Student: The target is the HTH luxR-type domain-containing protein from Cupriavidus necator: MPPADVGKGRLLTPREREILALLEQSMSNKRIALVLNLSVDTVKWNLRQIYAKLNVSRRYDAILVARSAAQRPG

The starting antibody Fv, numbered sequentially along each chain, is: VH: QVQLQQPGAELVKPGASVKLSCKASGYTSTDSYSHWVKQRPGRGLEWIGRIDTEDGYAAYNEKFKSKATLQVDKPSSTAYMQLSSLTSEDSAVYYCAREDDDDHPFEYYWGQGTTLTVSS VL: QAVVTQESALTTSPGETVTLTCRSSTGAVADRYLANWVQEKPDHLFTGLIGGTSNRQPGVPARFSGSLIGDKAALTITGGQTEDEAIYFCALSGRHVMVFGGGTKLTVL

A model of the two together, with the target as the first chain:
């Protein structure tokens, strides 16, 4: 029987990592879209994927997770 | 708490157009999506499309691209869906649903639906 | 467009645990979608329960939980109540699309 809670903690894609890095800098969705040459709709979709993979449901919590990971040795 | 108000019923003639409204009240100070959903007996729920309530960008189910047009009026917090060239196949209950903003993603709030009857 | 499949009907009893599932014709749900669960009660009363596959909405009783099981999304009701008798729809949110399943009628006897 497969595990009941699969999908949390899955690896971020390269695009998701780029977006999370900009989110860590507290950029708005519009600014992230401009920097990466994406639509705002695409940025919002990627953020939802990031939140699900990080097991967070709020923007600020995603930033905290990203900052915590950045402080750890590689 | 977000509440969505829709008119209860609309009666229209074949070939006409109708503009259905969905007014949001409560705290909604940031970006969100307004979704539109069609329900017919025995046909389940069909997603028509969504519109970003901040910038007006809309995405549509391909089945409905020539039937539906989504709009928002930010000052009144009202989303609209216009349905064109109405036929009896358009008779259904139409719901709006609000997908909350980026600070509270994954929260969906539903209207009570508008019953549209297309009849001669 | 994906076809989203749910059990058409399930029966449970008060206090029992029941799991509703949601499958995509395109493969594993998590590959392309986030799963949402909505409850329909009489007179077209729709209430969002779960968004983002596992995030329970405010005000939703703790007995409702969302998860992934293999390739499917799942809604689990732990210790079901008589008022949980309703139709439960799965909605799979993709990048530019949302697709509803056919709904599961849950009977609580």
């Amino acid at each position: 029987m497969p595990p009941a809670d699969v999908g949390k903690g899955r690896l971020l894609t390269p695009r998701e990592r780029e977006i999370l890095a900009l989110l860590e800098q507290s950029m708005s969705n519009k600014r992230i879209a401009l920097v990466l040459n994406l639509s705002v709709d695409t940025v919002k979709w990627n953020l939802r994927q990031i939140y699900a993979k990080l097991n967070v449901s709020r923007r600020y919590d995603a930033i905290l997770v990203a900052r915590s990971a950045a402080q750890r040795p590689g | 708490q977000v509440q969505l108000q829709q008119p209860g019923a609309e009666l229209v003639k074949p070939g006409a157009s109708v503009k259905l409204s969905c007014k949001a009240s409560g705290y909604t100070s940031t970006d969100s999506y307004s979704h539109w959903v069609k329900q017919r007996p025995g046909r389940g729920l069909e997603w028509i499309g969504r519109i970003d309530t901040e910038d007006g960008y809309a995405a549509y189910n391909e089945k409905f691209k020539s039937k539906a047009t989504l709009q928002v009026d930010k000052p009144s917090s009202t989303a609209y869906m216009q349905l064109s060239s109405l036929t009896s196949e358009d008779s259904a209950v139409y719901y709006c649903a609000r997908e909350d903003d980026d600070d509270h993603p994954f929260e969906y709030y539903w209207g009570q639906g508008t019953t549209l009857t297309v009849s001669s | 467009q994906a076809v989203v499949t749910q059990e058409s009907a399930l029966t449970t009893s008060p206090g029992e645990t029941v799991t509703l599932t949601c499958r995509s014709s395109t493969g594993a749900v998590a590959d392309r979608y986030l799963a949402n669960w909505v409850q329909e009660k009489p007179d077209h009363l729709f209430t969002g329960l779960i968004g983002g596959t596992s995030n329970r909405q405010p005000g939703v009783p703790a007995r409702f939980s969302g998860s992934l099981i293999g390739d499917k999304a799942a809604l689990t009701i732990t210790g079901g109540q008589t008022e949980d008798e309703a139709i439960y729809f799965c909605a799979l949110s993709g990048r530019h699309v949302m697709v509803f399943g056919g709904g599961t009628k849950l009977t609580v006897l």

Tutor: All structures and binding outcomes here are predictions rather than measurements.

Student: Does the heavy-chain (HC) substitution D102N tend to improve or spoil binding?

Tutor: It seems to do neither in the predictions. Asparagine keeps the hydrogen bond to target N29 but loses the salt bridges to target R48 and R59, which suggests these are dispensable here. The starting design remains the parent sequence.

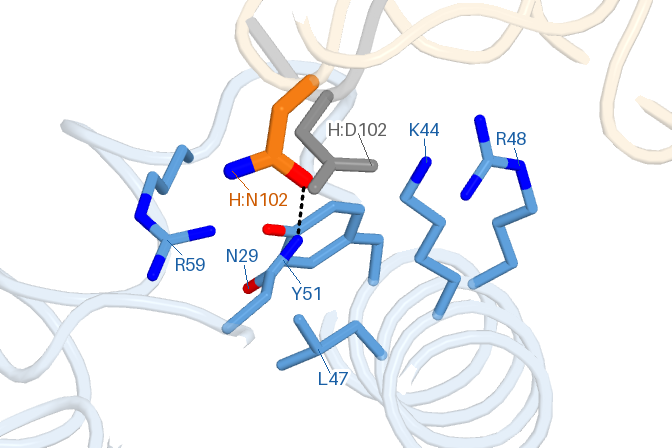
HC D102N is shown with the old side chain gray, the new one orange, and target residues including N29, R48 and R59 blue. Only one of the repeated predictions is pictured each time, with dashes for its possible hydrogen bonds; the discussion ignores those that don't recur across predictions.

Student: Does HC F106W, with light-chain (LC) G94P, cost us anything in binding?

Tutor: Yes, predicted binding falls. HC F106 rests against target R48, Y51 and S57, while LC G94 grazes target W45. The mutant has no reliable pose, so neither the larger ring nor the rigid proline can be singled out.

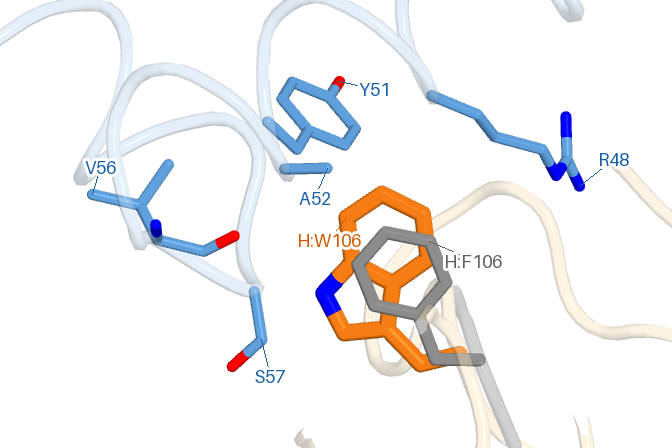
HC F106W is overlaid on the parent pose near target R48, Y51 and S57.

Student: After HC D102K, does the binder attach better?

Tutor: No, it is predicted to attach less well. Its placement is uncertain, but lysine where aspartate pairs with target R48 and R59 probably brings repulsion that neutral asparagine avoids.

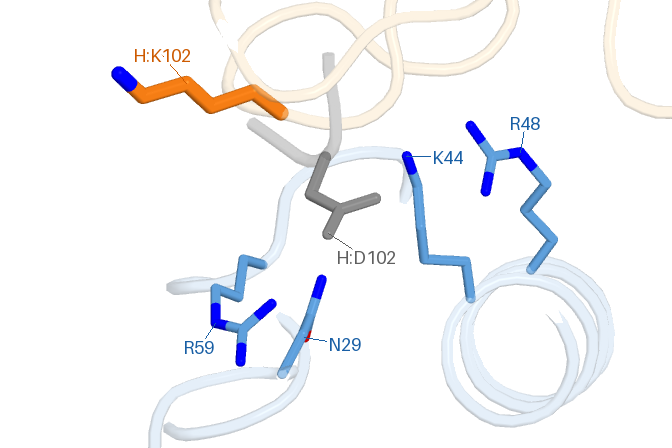
HC D102K is overlaid on the parent pose near target N29, R48 and R59.

Student: Does HC E54D impair binding?

Tutor: No, it greatly improves predicted binding, and this mutant becomes the parent sequence. Both acids in this CDR-H2 position form a salt bridge with target K30. The shorter aspartate may give up less flexibility to make that pair, though the contacts alone don't explain so large a gain.

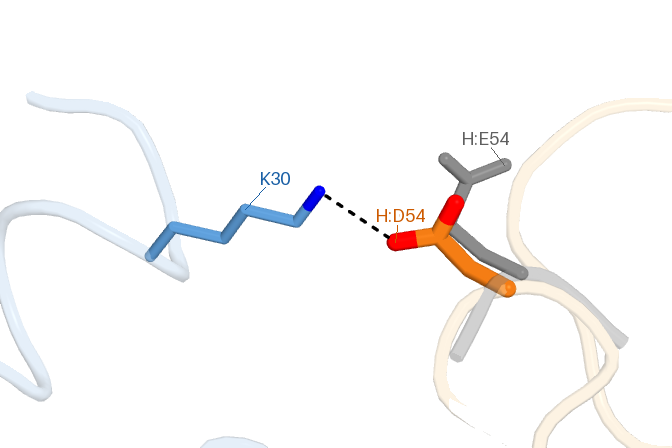
HC E54D is shown beside target K30.

Student: Do LC G94T and LC R95E together strengthen binding?

Tutor: No, computed binding gets far weaker, and the pose changes. In CDR-L3, LC R95 hydrogen-bonds to target T42 and lies against W45. Glutamate instead bonds to the backbone of target V40 and D41, close to D41's own negative charge. LC position 94 goes from brushing target W45 to brushing D41. Either substitution could be responsible.

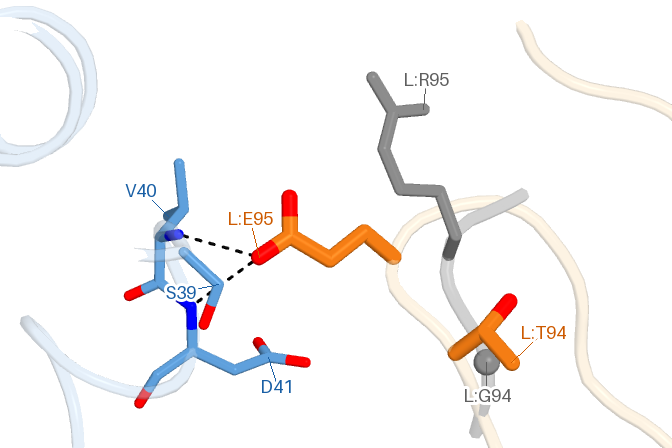
LC R95E and LC G94T appear near target S39, V40 and D41, with the old binder overlaid on the new pose.

Student: Does LC V97T strengthen the binder's hold on the target?

Tutor: No, predicted binding stays roughly where it is, so the parent sequence stands. Neither side chain makes lasting target contact from this CDR-L3 position. Elsewhere, LC L34 gains contact with target W45, and LC R95 lets go of target T42.

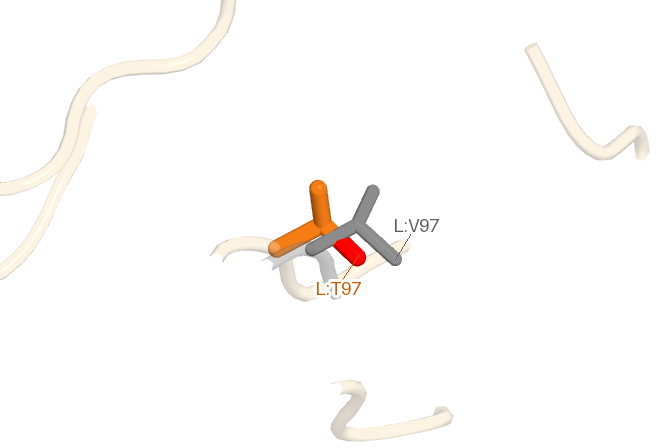
LC V97T is shown with no target residue close enough to draw.

Student: Does LC G94T alone tend to improve or spoil binding?

Tutor: It is predicted to spoil it badly. Glycine and threonine both just skim target W45, so the contacts offer no explanation. The loop may need glycine's small size or backbone freedom, which would also fit the mutant containing proline there.

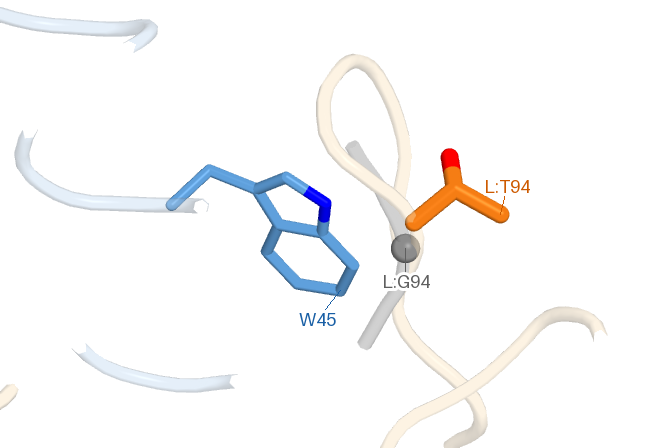
LC G94T is shown beside target W45.

Student: Do HC Y33A and HC F106R cost us anything?

Tutor: Yes, a great deal of predicted binding, and no dependable pose emerges. HC Y33, in CDR-H1, hydrogen-bonds to target D41 and lies against K44 and R48, which alanine cannot reproduce. Arginine replacing HC F106 would put positive charge near target R48. Both are plausible causes.

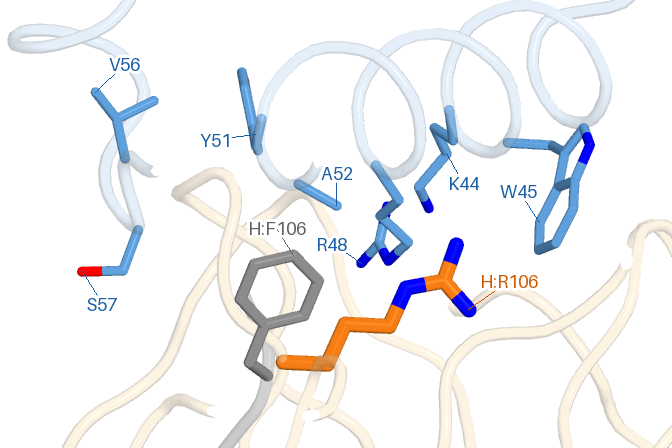
HC F106R is overlaid on the parent pose near target R48, Y51 and S57.

Student: After HC S32W and HC D103T, does the binder attach better?

Tutor: No, it is expected to attach far less well. HC S32 only brushes target K44, as HC D103 does target R58, and the mutant cannot be placed reliably. Tryptophan might crowd its loop, but its effect cannot be separated from threonine's.

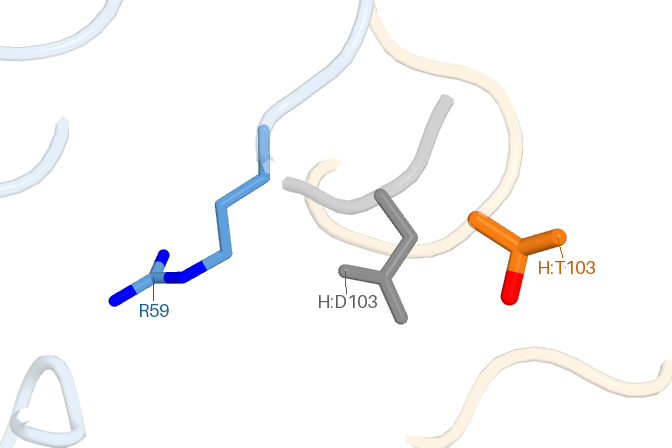
HC D103T is overlaid on the parent pose near target R59.

Student: Do HC Y33D and LC N55R impair binding?

Tutor: Yes, modelled binding is impaired, despite new contacts. HC D33 forms salt bridges with target K44 and R48. In CDR-L2, LC N55 rests on target S57, and arginine adds packing against target V56 and hydrogen bonds to the target's own N55. Losing the tyrosine's packing and its bond to target D41 may outweigh these gains, though neither substitution is isolated.

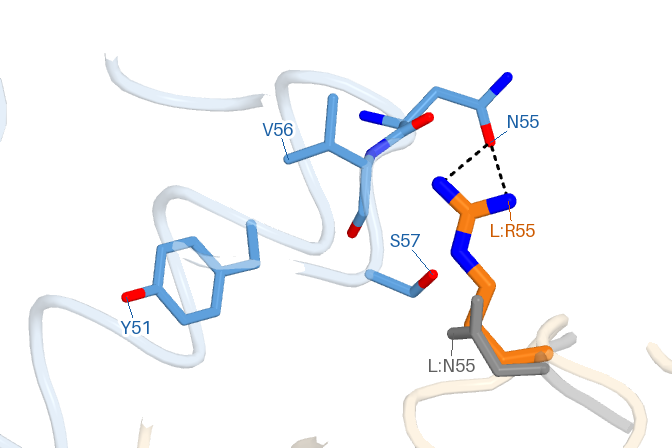
LC N55R is shown with target Y51, N55, V56 and S57.

Student: Do HC D103N and LC N55S strengthen binding?

Tutor: Yes, they strengthen predicted binding, and both join HC E54D in the parent sequence. Where HC D103 hardly reaches target R58, asparagine lies against target R59, with a hydrogen bond between their backbones. HC H104 gains contact with target R58, and HC P105 moves from target S57 to R48. LC S55 only skims target V56 and S57. A better-seated CDR-H3 may explain the gain, but either substitution could contribute.

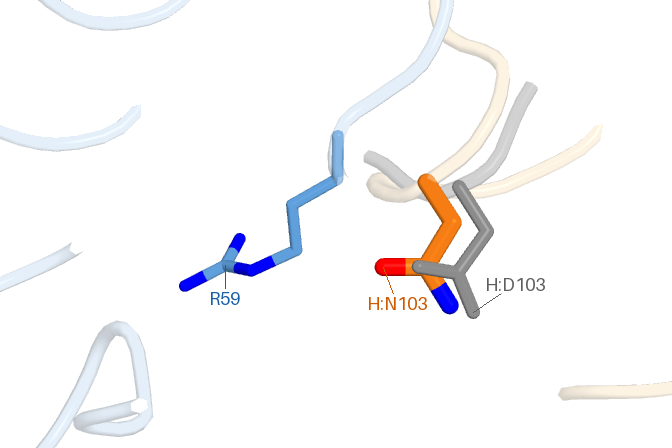
HC D103N is shown beside target R59.

Student: Does LC R95E alone strengthen the binder's hold?

Tutor: No, predicted binding gets weaker. Glutamate hydrogen-bonds to target S39 and T42, but loses arginine's contact with target W45 and sits near D41, which probably repels it. The pose shifts, and although new salt bridges form to target K30 and K44, HC Y33 loses its hold on target D41 and K44.

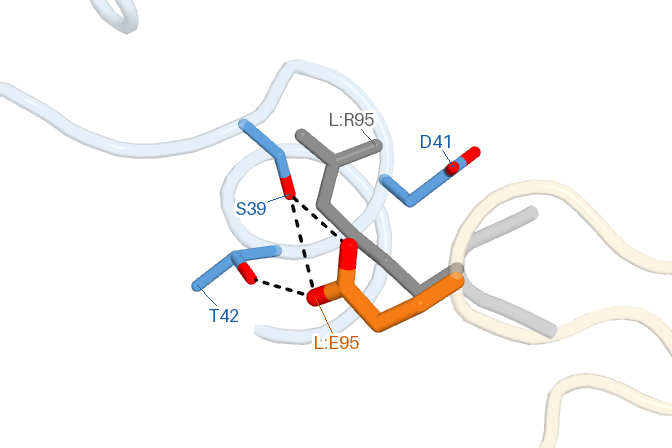
LC R95E appears near target S39, D41 and T42, with the old binder overlaid on the new pose.

Student: Does HC F106P tend to improve or spoil binding?

Tutor: It spoils predicted binding severely, leaving no trustworthy pose. Proline removes the aromatic ring that meets target R48, Y51 and S57, and may distort CDR-H3. This lone substitution suggests phenylalanine matters here, consistent with the tryptophan and arginine double mutants.

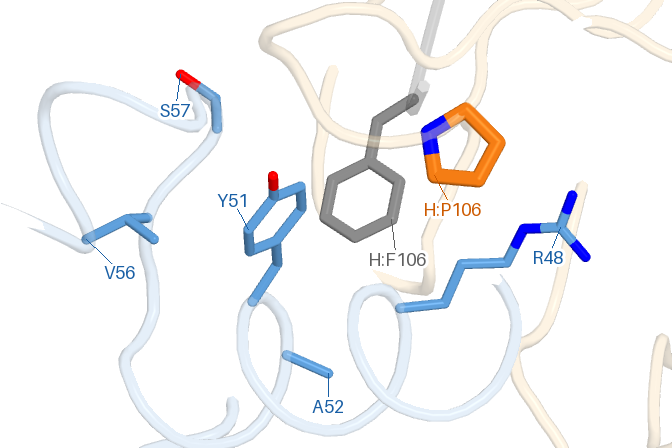
HC F106P is overlaid on the parent pose near target R48, Y51 and S57.

Student: Does LC R32G cost us anything?

Tutor: No, computed binding holds, but without a gain the parent sequence stays. This CDR-L1 position has only marginal contact with target W45 either way, so its side chain seems to matter little. Elsewhere, HC D102 gains a salt bridge to target K44.

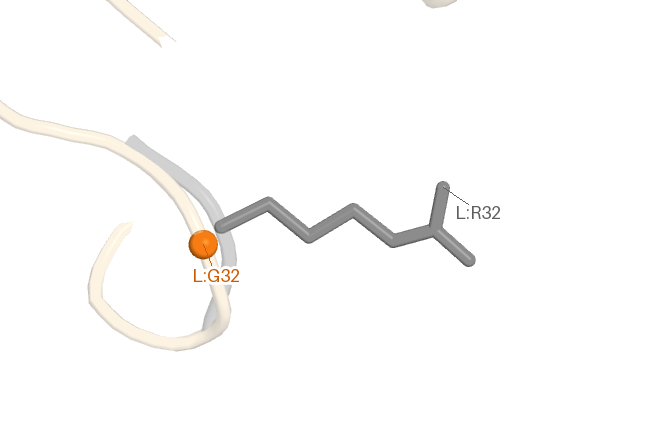
LC R32G is shown with no target residue near enough to draw.

Student: With HC D102N in the current parent sequence, does the binder attach better?

Tutor: No, it is predicted to attach less well, so aspartate stays. Both residues hydrogen-bond to target N29, leaving the drop unexplained by contacts. The same substitution is neutral in the starting design, so its effect apparently depends on the surrounding sequence.

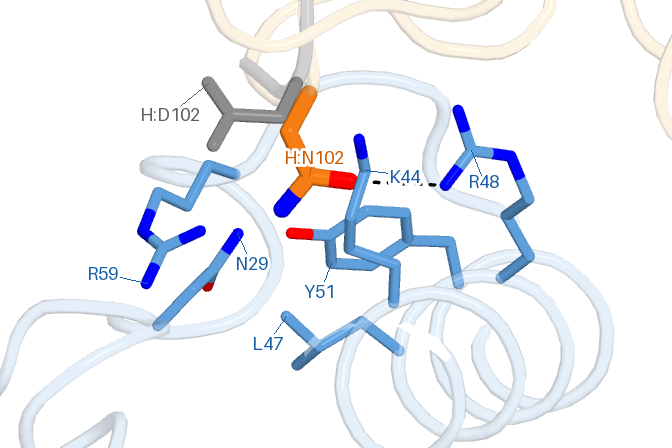
HC D102N is shown with target residues including N29, R48 and R59.

Student: Which design is best overall?

Tutor: The one carrying HC E54D, HC D103N and LC N55S: VH: QVQLQQPGAELVKPGASVKLSCKASGYTSTDSYSHWVKQRPGRGLEWIGRIDTDDGYAAYNEKFKSKATLQVDKPSSTAYMQLSSLTSEDSAVYYCAREDDDNHPFEYYWGQGTTLTVSS VL: QAVVTQESALTTSPGETVTLTCRSSTGAVADRYLANWVQEKPDHLFTGLIGGTSSRQPGVPARFSGSLIGDKAALTITGGQTEDEAIYFCALSGRHVMVFGGGTKLTVL

Its predicted binding is far better than the starting design's, with moderate confidence in the modelled interface.

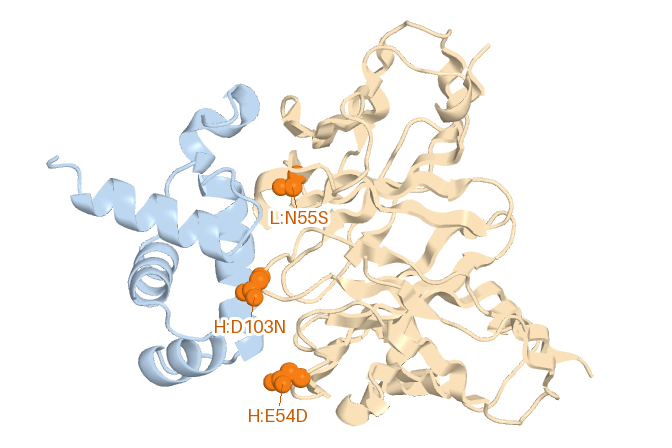
The final complex shows the target pale blue, the binder pale orange, and the side chains of HC E54D, HC D103N and LC N55S as orange spheres.

Student: What does this target want from a binder?

Tutor: The predictions favor acids facing its basic residues: HC D31 and HC D52 at target K44, HC E99 at target R48, and aspartate rather than glutamate at HC 54, opposite target K30. Target D41 takes a salt bridge from HC R50 and a hydrogen bond from HC Y33.

They also favor aromatic packing, with HC Y33 against target K44 and R48, and HC F106 against target R48, Y51 and S57. Nearby, they support keeping HC D102 at target N29, and placing HC N103 against target R59, at least alongside LC S55. In CDR-L3, they prefer glycine at LC 94 and arginine at LC 95, beside target T42 and W45.

They argue against replacing those two aromatics, enlarging LC G94, or putting like charges together, as lysine at HC 102 or glutamate at LC 95 would. Extra salt bridges alone do not ensure better predicted binding when packing is lost.